Student: Which surface does this minibinder cover on its target, the PTS sugar transporter subunit IIA from Anaerococcus?

The target sequence is: MSIIDDIKNIFTKEDKIFYAPIEGQISDIKNCNDLIFSEQIVGPGALIIADEGKVYAPCDGKVTMVAHGNHAVVVSTKRGIKVLVHVGIGTVDLEGKYFKPLVSSGQEVKKGDALLEFDLDAIREAGYSLESPIVITNPTIKKINLVETENVEVGDELFSL

The starting binder, 79 residues long, is: FNIYKIIEELALEKVKEKLKERGKGDAPPETVAELGWDLKYFFILNYIKDVEKIKDVEEAKKIIKEKLAELSEKVLEKN

Structure prediction before any mutation:
Amino acid sequence: MSIIDDIKNIFTKEDKIFYAPIEGQISDIKNCNDLIFSEQIVGPGALIIADEGKVYAPCDGKVTMVAHGNHAVVVSTKRGIKVLVHVGIGTVDLEGKYFKPLVSSGQEVKKGDALLEFDLDAIREAGYSLESPIVITNPTIKKINLVETENVEVGDELFSL
Amino acid sequence: FNIYKIIEELALEKVKEKLKERGKGDAPPETVAELGWDLKYFFILNYIKDVEKIKDVEEAKKIIKEKLAELSEKVLEKN
Repeated sequence: MSIIDDIKNIFTKEDKIFYAPIEGQISDIKNCNDLIFSEQIVGPGALIIADEGKVYAPCDGKVTMVAHGNHAVVVSTKRGIKVLVHVGIGTVDLEGKYFKPLVSSGQEVKKGDALLEFDLDAIREAGYSLESPIVITNPTIKKINLVETENVEVGDELFSL
Repeated sequence: FNIYKIIEELALEKVKEKLKERGKGDAPPETVAELGWDLKYFFILNYIKDVEKIKDVEEAKKIIKEKLAELSEKVLEKN
């Protein structure tokens, strides 16, 4: 299989639309206080300031990674688009405290399936931001088209490629 | 030094090394880049706290190389 085939594949709009995995307020990822996300070291995306403690699949695909601390998950579409959902900033330091994974690496998921739970109030009380980056982490994808709404519910369109 | 650039460079270096060991040294550049990117963000998501406060670049590189070696088996087994 050629990498060129992946690049030349003409994505339909349905294959390029990604849905809010967390309920909350949308912000530009460049406003993130963590350079990992604001400088797009892991890719372009959006910020959702979480106001509900549950993460849902932003697309159909396969869970290709659950971070060791359960604070982040990656879903890969059938066509190889990788969506990273990262709960909060610096939450890797919690080492899994306040997070509960609902899926395992390798698991098939459909848009809207629950992926993980987190104790939003405990995380905030512990002093962590709930700014949650949602990132396309493919090296050839440099930009996304963010919706212009200020708030999203789970299942709303968040951005498109 | 920029720790994130170091992680990126070492991840790409590790991928090339592992592909050559497995007889895949002629893999397309885009495949190599994607595997390097995967290895980079896997490291960041799981181990960035182990290195982010280290001020000696050679100490940081040693830890990064160690963790990338562990991660590379998982990343390359998917291929």

Tutor: It covers a hydrophobic patch that includes target Ile36, Val42, Met65 and Leu84, bordered by polar residues such as His68, Lys82 and Thr137. The binder's second helix makes most of the contact. All structures and binding effects discussed here are computed, not measured.

Student: The first round makes the replacements Lys40Ile and Tyr41Glu in that helix. What do the original residues touch, and what happens?

Tutor: Binder Lys40 hydrogen-bonds to the backbone of target Ile41, while binder Tyr41 rests against target Val42, Val74 and Thr137. Predicted binding is reduced, so the start remains the running best. The variant cannot be placed reliably on the target, leaving no contacts to interpret. A charge facing hydrophobic residues may be costly, but either replacement could be responsible.

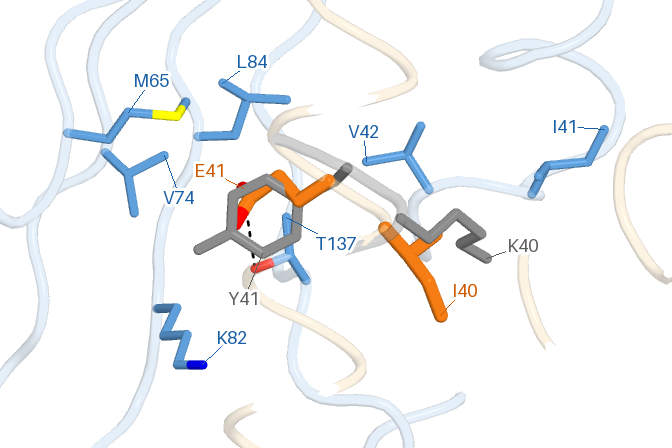
Lys40Ile and Tyr41Glu near target Ile41, Val42, Val74 and Thr137, with old side chains gray, new ones orange and target residues blue. Throughout, dashed lines are the polar contacts of just the one model drawn; the text goes by what most predictions agree on, which may be fewer bonds.

Student: What about Tyr41Val alone, removing the ring from those same neighbors?

Tutor: Predicted binding is greatly improved, and this becomes the running best. Binder Val41 touches only target Val42. Since it does better with less contact, the site probably suits a compact hydrophobic side chain better than a bulky ring.

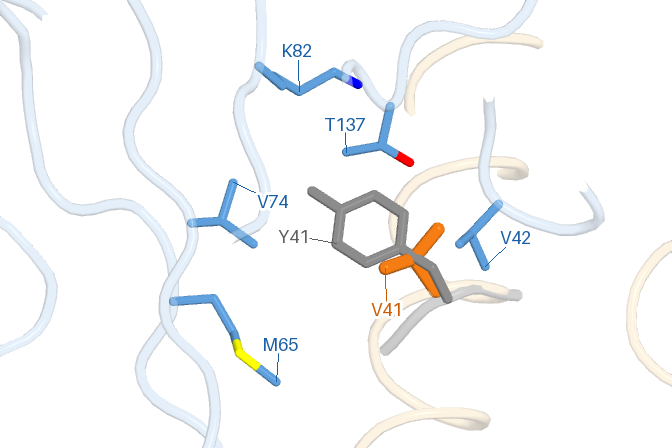
Tyr41Val beside target Val42, Val74 and Thr137.

Student: Binder Asn46, further along that helix, lies against target His68 and hydrogen-bonds to its backbone. How does Asn46Tyr fare?

Tutor: It is predicted to weaken binding sharply. The tyrosine meets target Ala67 and His68 but lacks the hydrogen bond. Binder Leu45, Tyr47 and Lys49 also lose their links to target His71, His68 and Glu95, respectively, suggesting that asparagine positions this whole stretch.

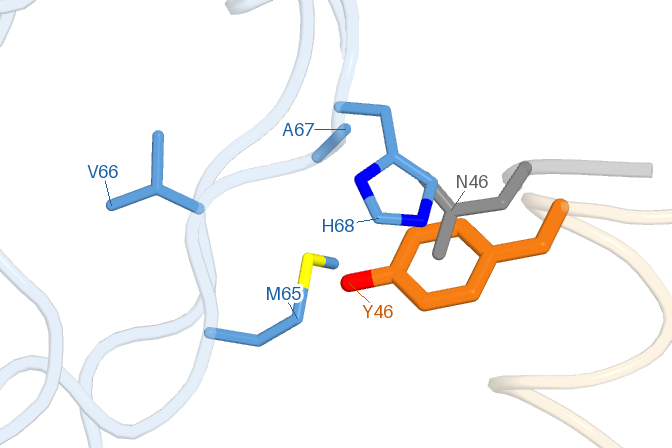
Asn46Tyr beside target Ala67 and His68.

Student: And Asn46Gln, at the same contact with target His68?

Tutor: Predicted binding is reduced. Glutamine only grazes target Ala67 and His68. Binder Leu45 loses its backbone hydrogen bond to target His71, and binder Lys49 switches its salt bridge from target Glu95 to Asp93. The extra carbon probably carries the amide out of position.

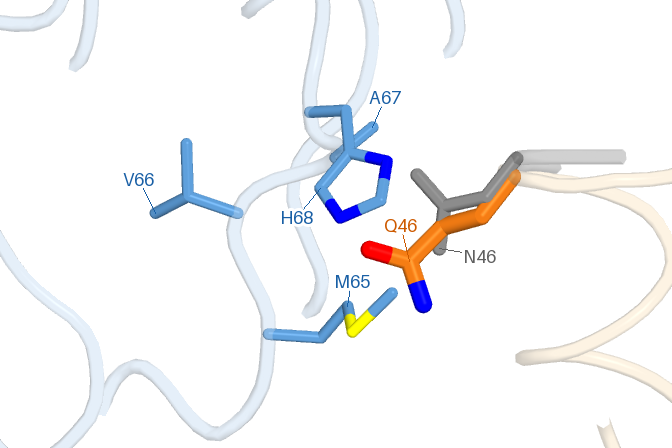
Asn46Gln with target Ala67 and His68.

Student: The next round pairs Gly36Ala with Trp37Phe, also in the second helix. What happens there?

Tutor: Binder Gly36 has no regular partner, while Trp37 spreads over target Ile41, Val42, Thr137, Asn138 and Pro139 and hydrogen-bonds to Thr137. Predicted binding is essentially unchanged, so neither replacement is kept. Alanine finds no partner either. Phenylalanine still covers target Val42, Thr137 and Pro139, which may be enough despite the missing hydrogen bonds.

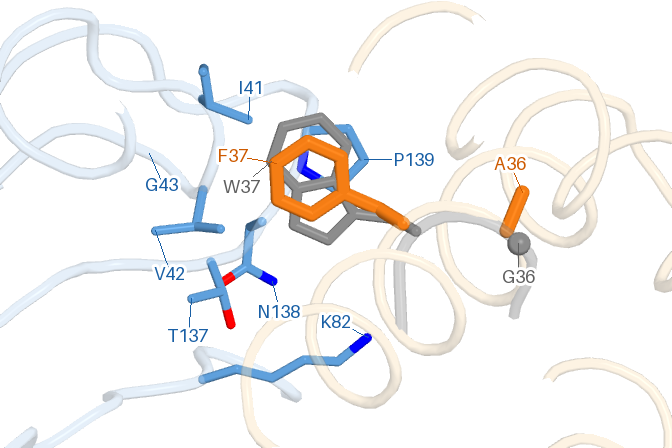
Gly36Ala and Trp37Phe near target Val42, Thr137 and Pro139.

Student: What if Asn46Ser offers target His68 a hydroxyl in place of the amide?

Tutor: That is predicted to weaken binding. Serine finds no lasting contact, and the links from binder Leu45 and Tyr47 to target His71 and His68 disappear. It seems too short to reach, so Asn46 stays.

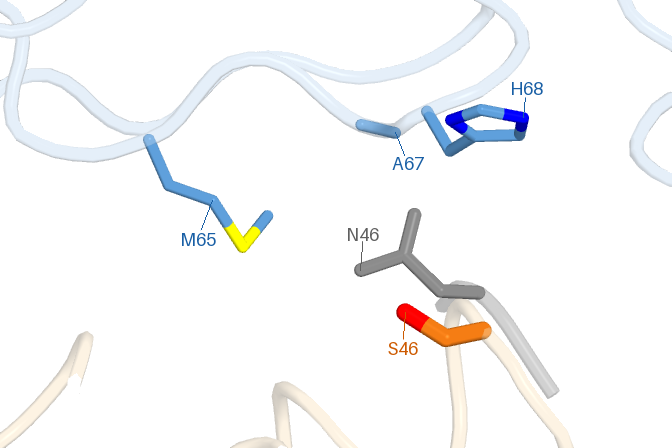
Asn46Ser near target Met65, Ala67 and His68.

Student: Trp37Val removes the ring lying across the target loops around Val42 and Thr137. What follows?

Tutor: Predicted binding is reduced. Valine touches target Thr137 and Pro139 but misses Ile41, Val42 and Asn138, and the hydrogen bonds are gone. It is probably too small to span both loops.

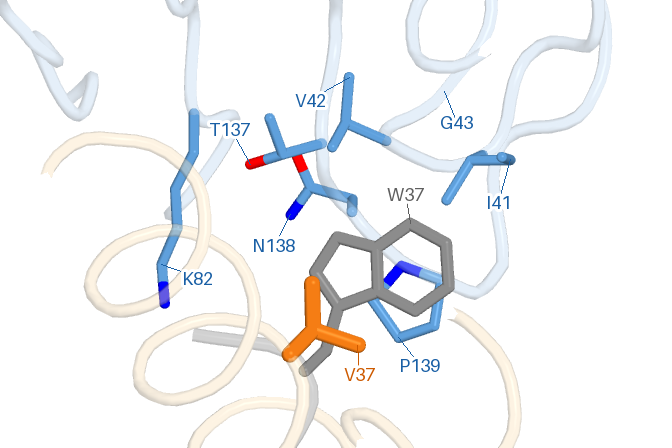
Trp37Val with target Val42, Thr137 and Pro139.

Student: And Trp37Phe by itself, against those same loops?

Tutor: Predicted binding stays about level, and the running best retains tryptophan. Phenylalanine again reaches target Val42, Thr137 and Pro139, while binder Val41 picks up target Thr137. Set beside valine, this suggests that a broad ring matters more than tryptophan's hydrogen bonding.

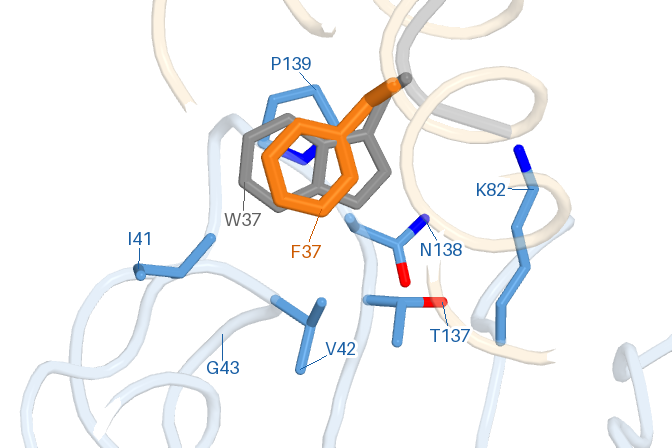
Trp37Phe with target Val42, Thr137 and Pro139.

Student: Lys74Glu and Lys78Asn come together in the binder's third helix. What do those lysines contact, and how does the round go?

Tutor: Lys74 just brushes target His68, and Lys78 hydrogen-bonds to target Ser105 and the backbone of Thr64. The pair is predicted to strengthen binding, and both join Val41 in the running best. Binder Glu74 hydrogen-bonds to target His68, while Asn78 keeps a bond to target Ser105. Giving the histidine an acceptor may help, but this round cannot separate the two replacements.

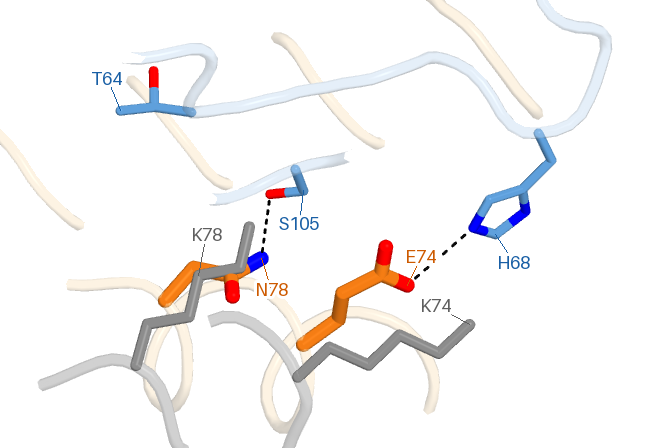
Lys74Glu and Lys78Asn near target Thr64, His68 and Ser105.

Student: Binder Val41 sits against target Val42. What does Val41Glu do?

Tutor: Predicted binding is greatly reduced. Glutamate leaves target Val42 and hydrogen-bonds to Thr137, while binder Trp37 loses both its contact with target Val42 and a hydrogen bond to Thr137. The new bond probably cannot repay the cost of putting a charge on this hydrophobic patch.

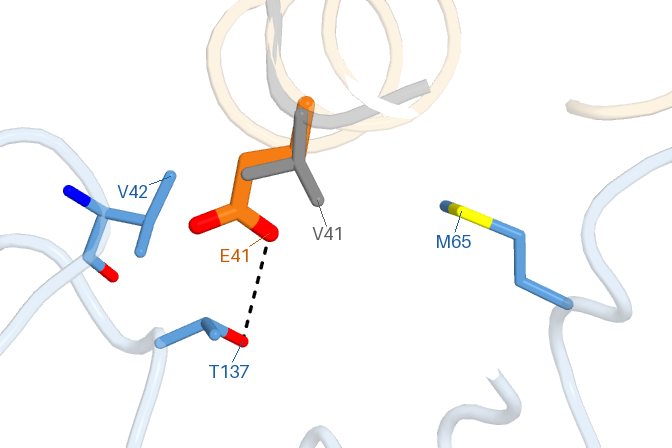
Val41Glu beside target Val42, Met65 and Thr137.

Student: In the running best, binder Lys49 leans on target Val92 and Asp93, and binder Glu74 bonds to target His68. What about Lys49Leu with Glu74Pro?

Tutor: Together they leave predicted binding roughly unchanged, and neither is carried forward. Leucine touches the same residues as the lysine, and proline has no persistent contact, though binder Tyr47 regains target His68. Unless the effects offset each other, the Glu74 hydrogen bond seems dispensable.

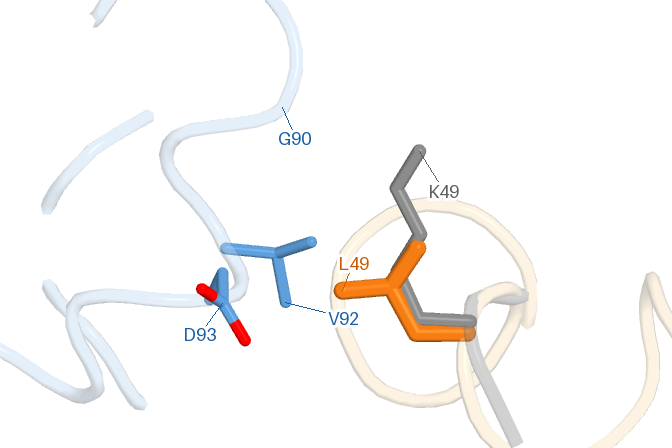
Lys49Leu beside target Gly90, Val92 and Asp93.

Student: Glu74Tyr exchanges that same partner of target His68 for a ring. How does it compare?

Tutor: It is predicted to weaken binding. Tyrosine merely skims target His68, and binder Trp37 loses a hydrogen bond to target Thr137. The proline variant also lacks the bond to His68 yet holds level, so that loss alone is a poor explanation. The ring's bulk may play a part.

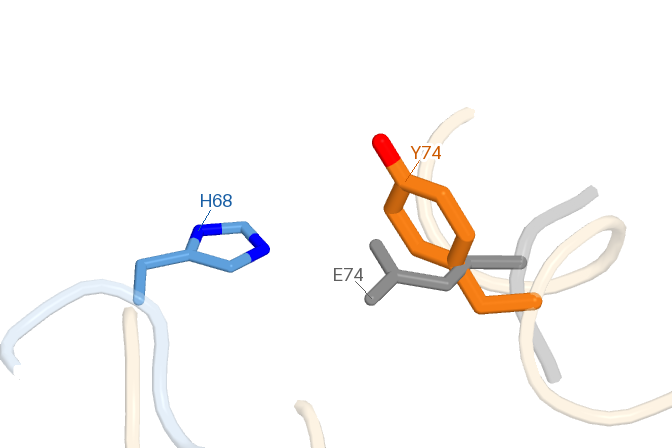
Glu74Tyr near target His68.

Student: Back in the second helix, what happens with Asp38Phe and Leu45Asn?

Tutor: Binder Asp38 forms a salt bridge with target Lys82, and binder Leu45 nestles among target Met65, Ala67, Ala72 and Leu84. With both replaced, predicted binding is sharply reduced. Phenylalanine touches target Thr64, Val74 and Lys82 but cannot pair with the charge. Asparagine retains only target Met65 and the backbone bond to His71. Losing the salt bridge, the hydrophobic packing or both could explain the drop.

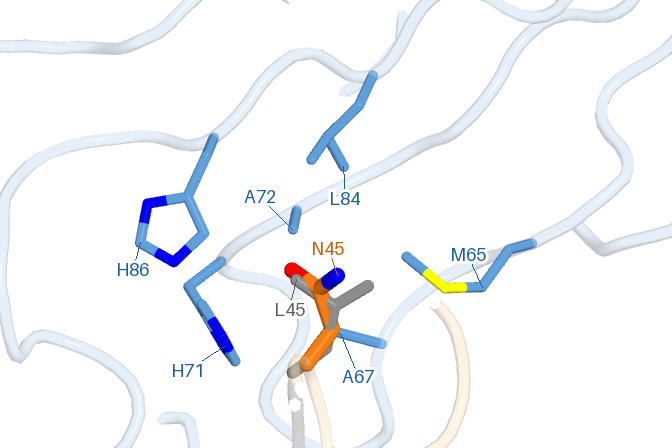
Leu45Asn among target Met65, Ala67, His71, Ala72 and Leu84.

Student: Binder Glu34, earlier in that helix, also forms a salt bridge with target Lys82 and touches Pro139. What does Glu34Gln do?

Tutor: Predicted binding is improved, giving a new running best. Glutamine lies against target Lys82 and Asn138 and hydrogen-bonds to Asn138 and the backbone of Thr137. Binder Trp37 now bonds to the backbone of target Val42 instead of to Thr137. An amide can donate hydrogen bonds as well as accept them, which likely suits this loop better than a carboxylate does.

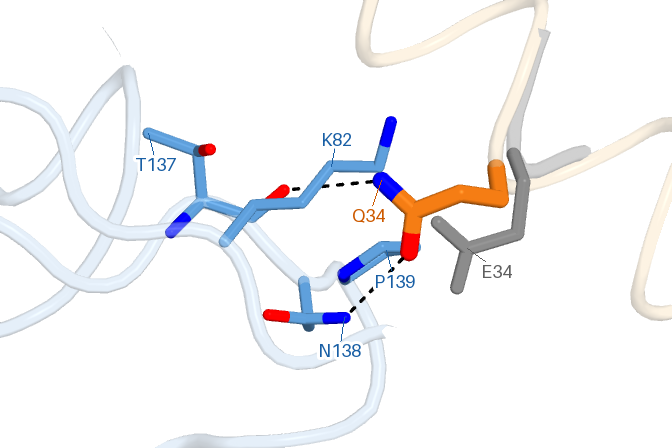
Glu34Gln with target Lys82, Thr137, Asn138 and Pro139.

Student: In the first helix, binder Tyr4 rests on target Ile36 and Ile41. How does Tyr4Met fare?

Tutor: Predicted binding is about the same, so tyrosine stays. Methionine covers both isoleucines too, suggesting that hydrophobic contact there does not require a ring.

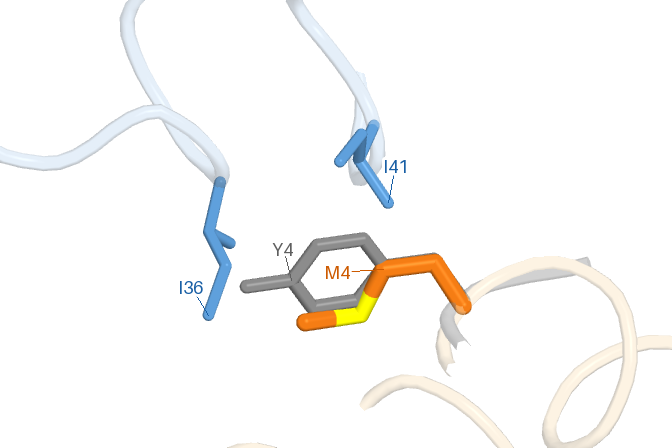
Tyr4Met beside target Ile36 and Ile41.

Student: Binder Trp37 now covers target Val42, Thr137 and Pro139, while binder Asp38 touches target Met65 and pairs with Lys82. What about Trp37Val with Asp38Ala?

Tutor: The combination is predicted to weaken binding. Valine reaches only target Pro139, alanine scarcely meets Met65, and the salt bridge is gone. Binder Gln34 also loses its hydrogen bonds. Trp37Val is unfavorable alone in an earlier round, so the cost of Asp38Ala remains uncertain.

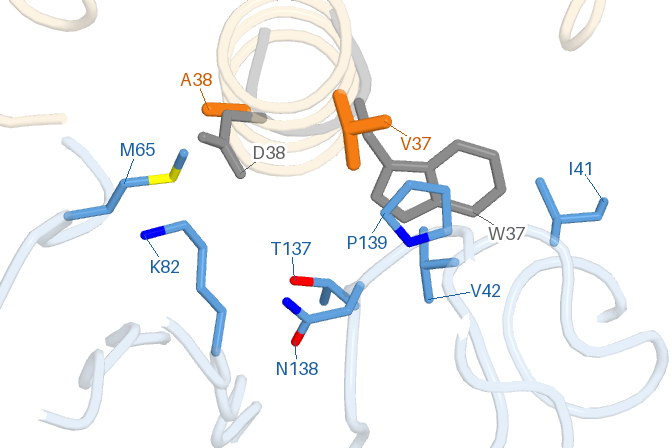
Trp37Val and Asp38Ala near target Val42, Met65, Lys82 and Pro139.

Student: And Gln34Lys, replacing the amide that bonds to target Thr137 and Asn138?

Tutor: Predicted binding is reduced. Lysine gives up those bonds and brings a positive charge close to target Lys82, so repulsion probably adds to the loss. Binder Asn79 also loses a hydrogen bond to target Thr64.

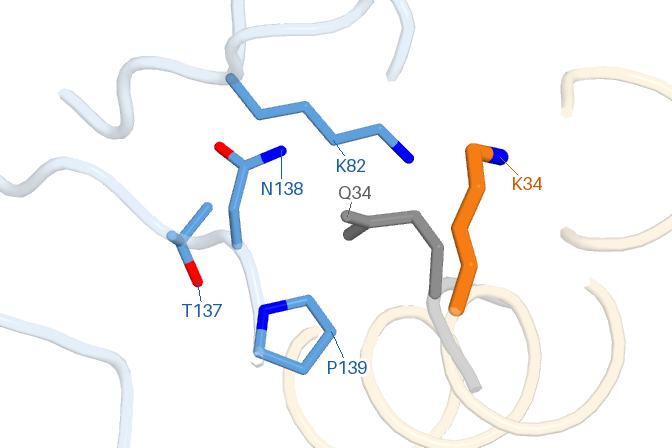
Gln34Lys with target Lys82, Thr137 and Asn138.

Student: Which design ranks highest overall?

Tutor: The one carrying Glu34Gln, Tyr41Val, Lys74Glu and Lys78Asn. Its predicted binding is greatly improved over the start, and its interface is modelled with confidence.

Its sequence is: FNIYKIIEELALEKVKEKLKERGKGDAPPETVAQLGWDLKVFFILNYIKDVEKIKDVEEAKKIIKEKLAELSEEVLENN

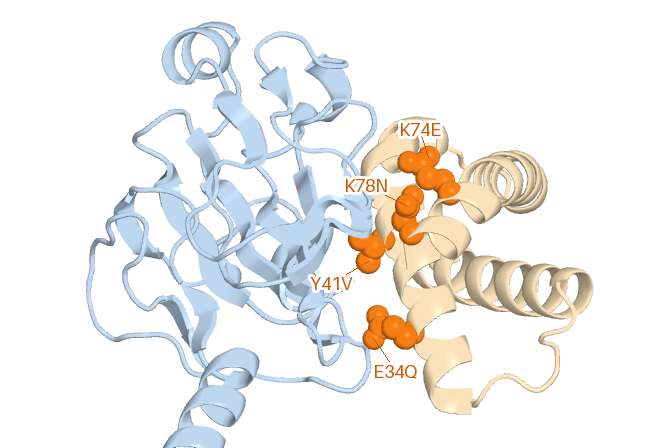
The final complex, with the target pale blue, the binder pale orange and the side chains that differ from the start as orange spheres.

Student: So what does this target want from a binder?

Tutor: The predictions favor a helix with hydrophobic side chains sized to the patch. That means compact valine at binder position 41, rather than tyrosine or glutamate, and an aromatic ring at 37 spanning target Val42 and Pro139, where valine falls short. Binder Asp38 and Leu45 look worth keeping, although neither is tested alone.

At the polar borders they favor amides: glutamine at binder position 34 for target Thr137 and Asn138, and asparagine at 46 for the backbone of target His68. Binder Glu74 and Asn78 are favored as a pair, while position 4 accepts methionine and 49 appears tolerant. The predictions argue against lysine at 34, tyrosine at 74, and serine or glutamine at 46, and most strongly against tyrosine at 46, glutamate at 41, and Asp38Phe combined with Leu45Asn.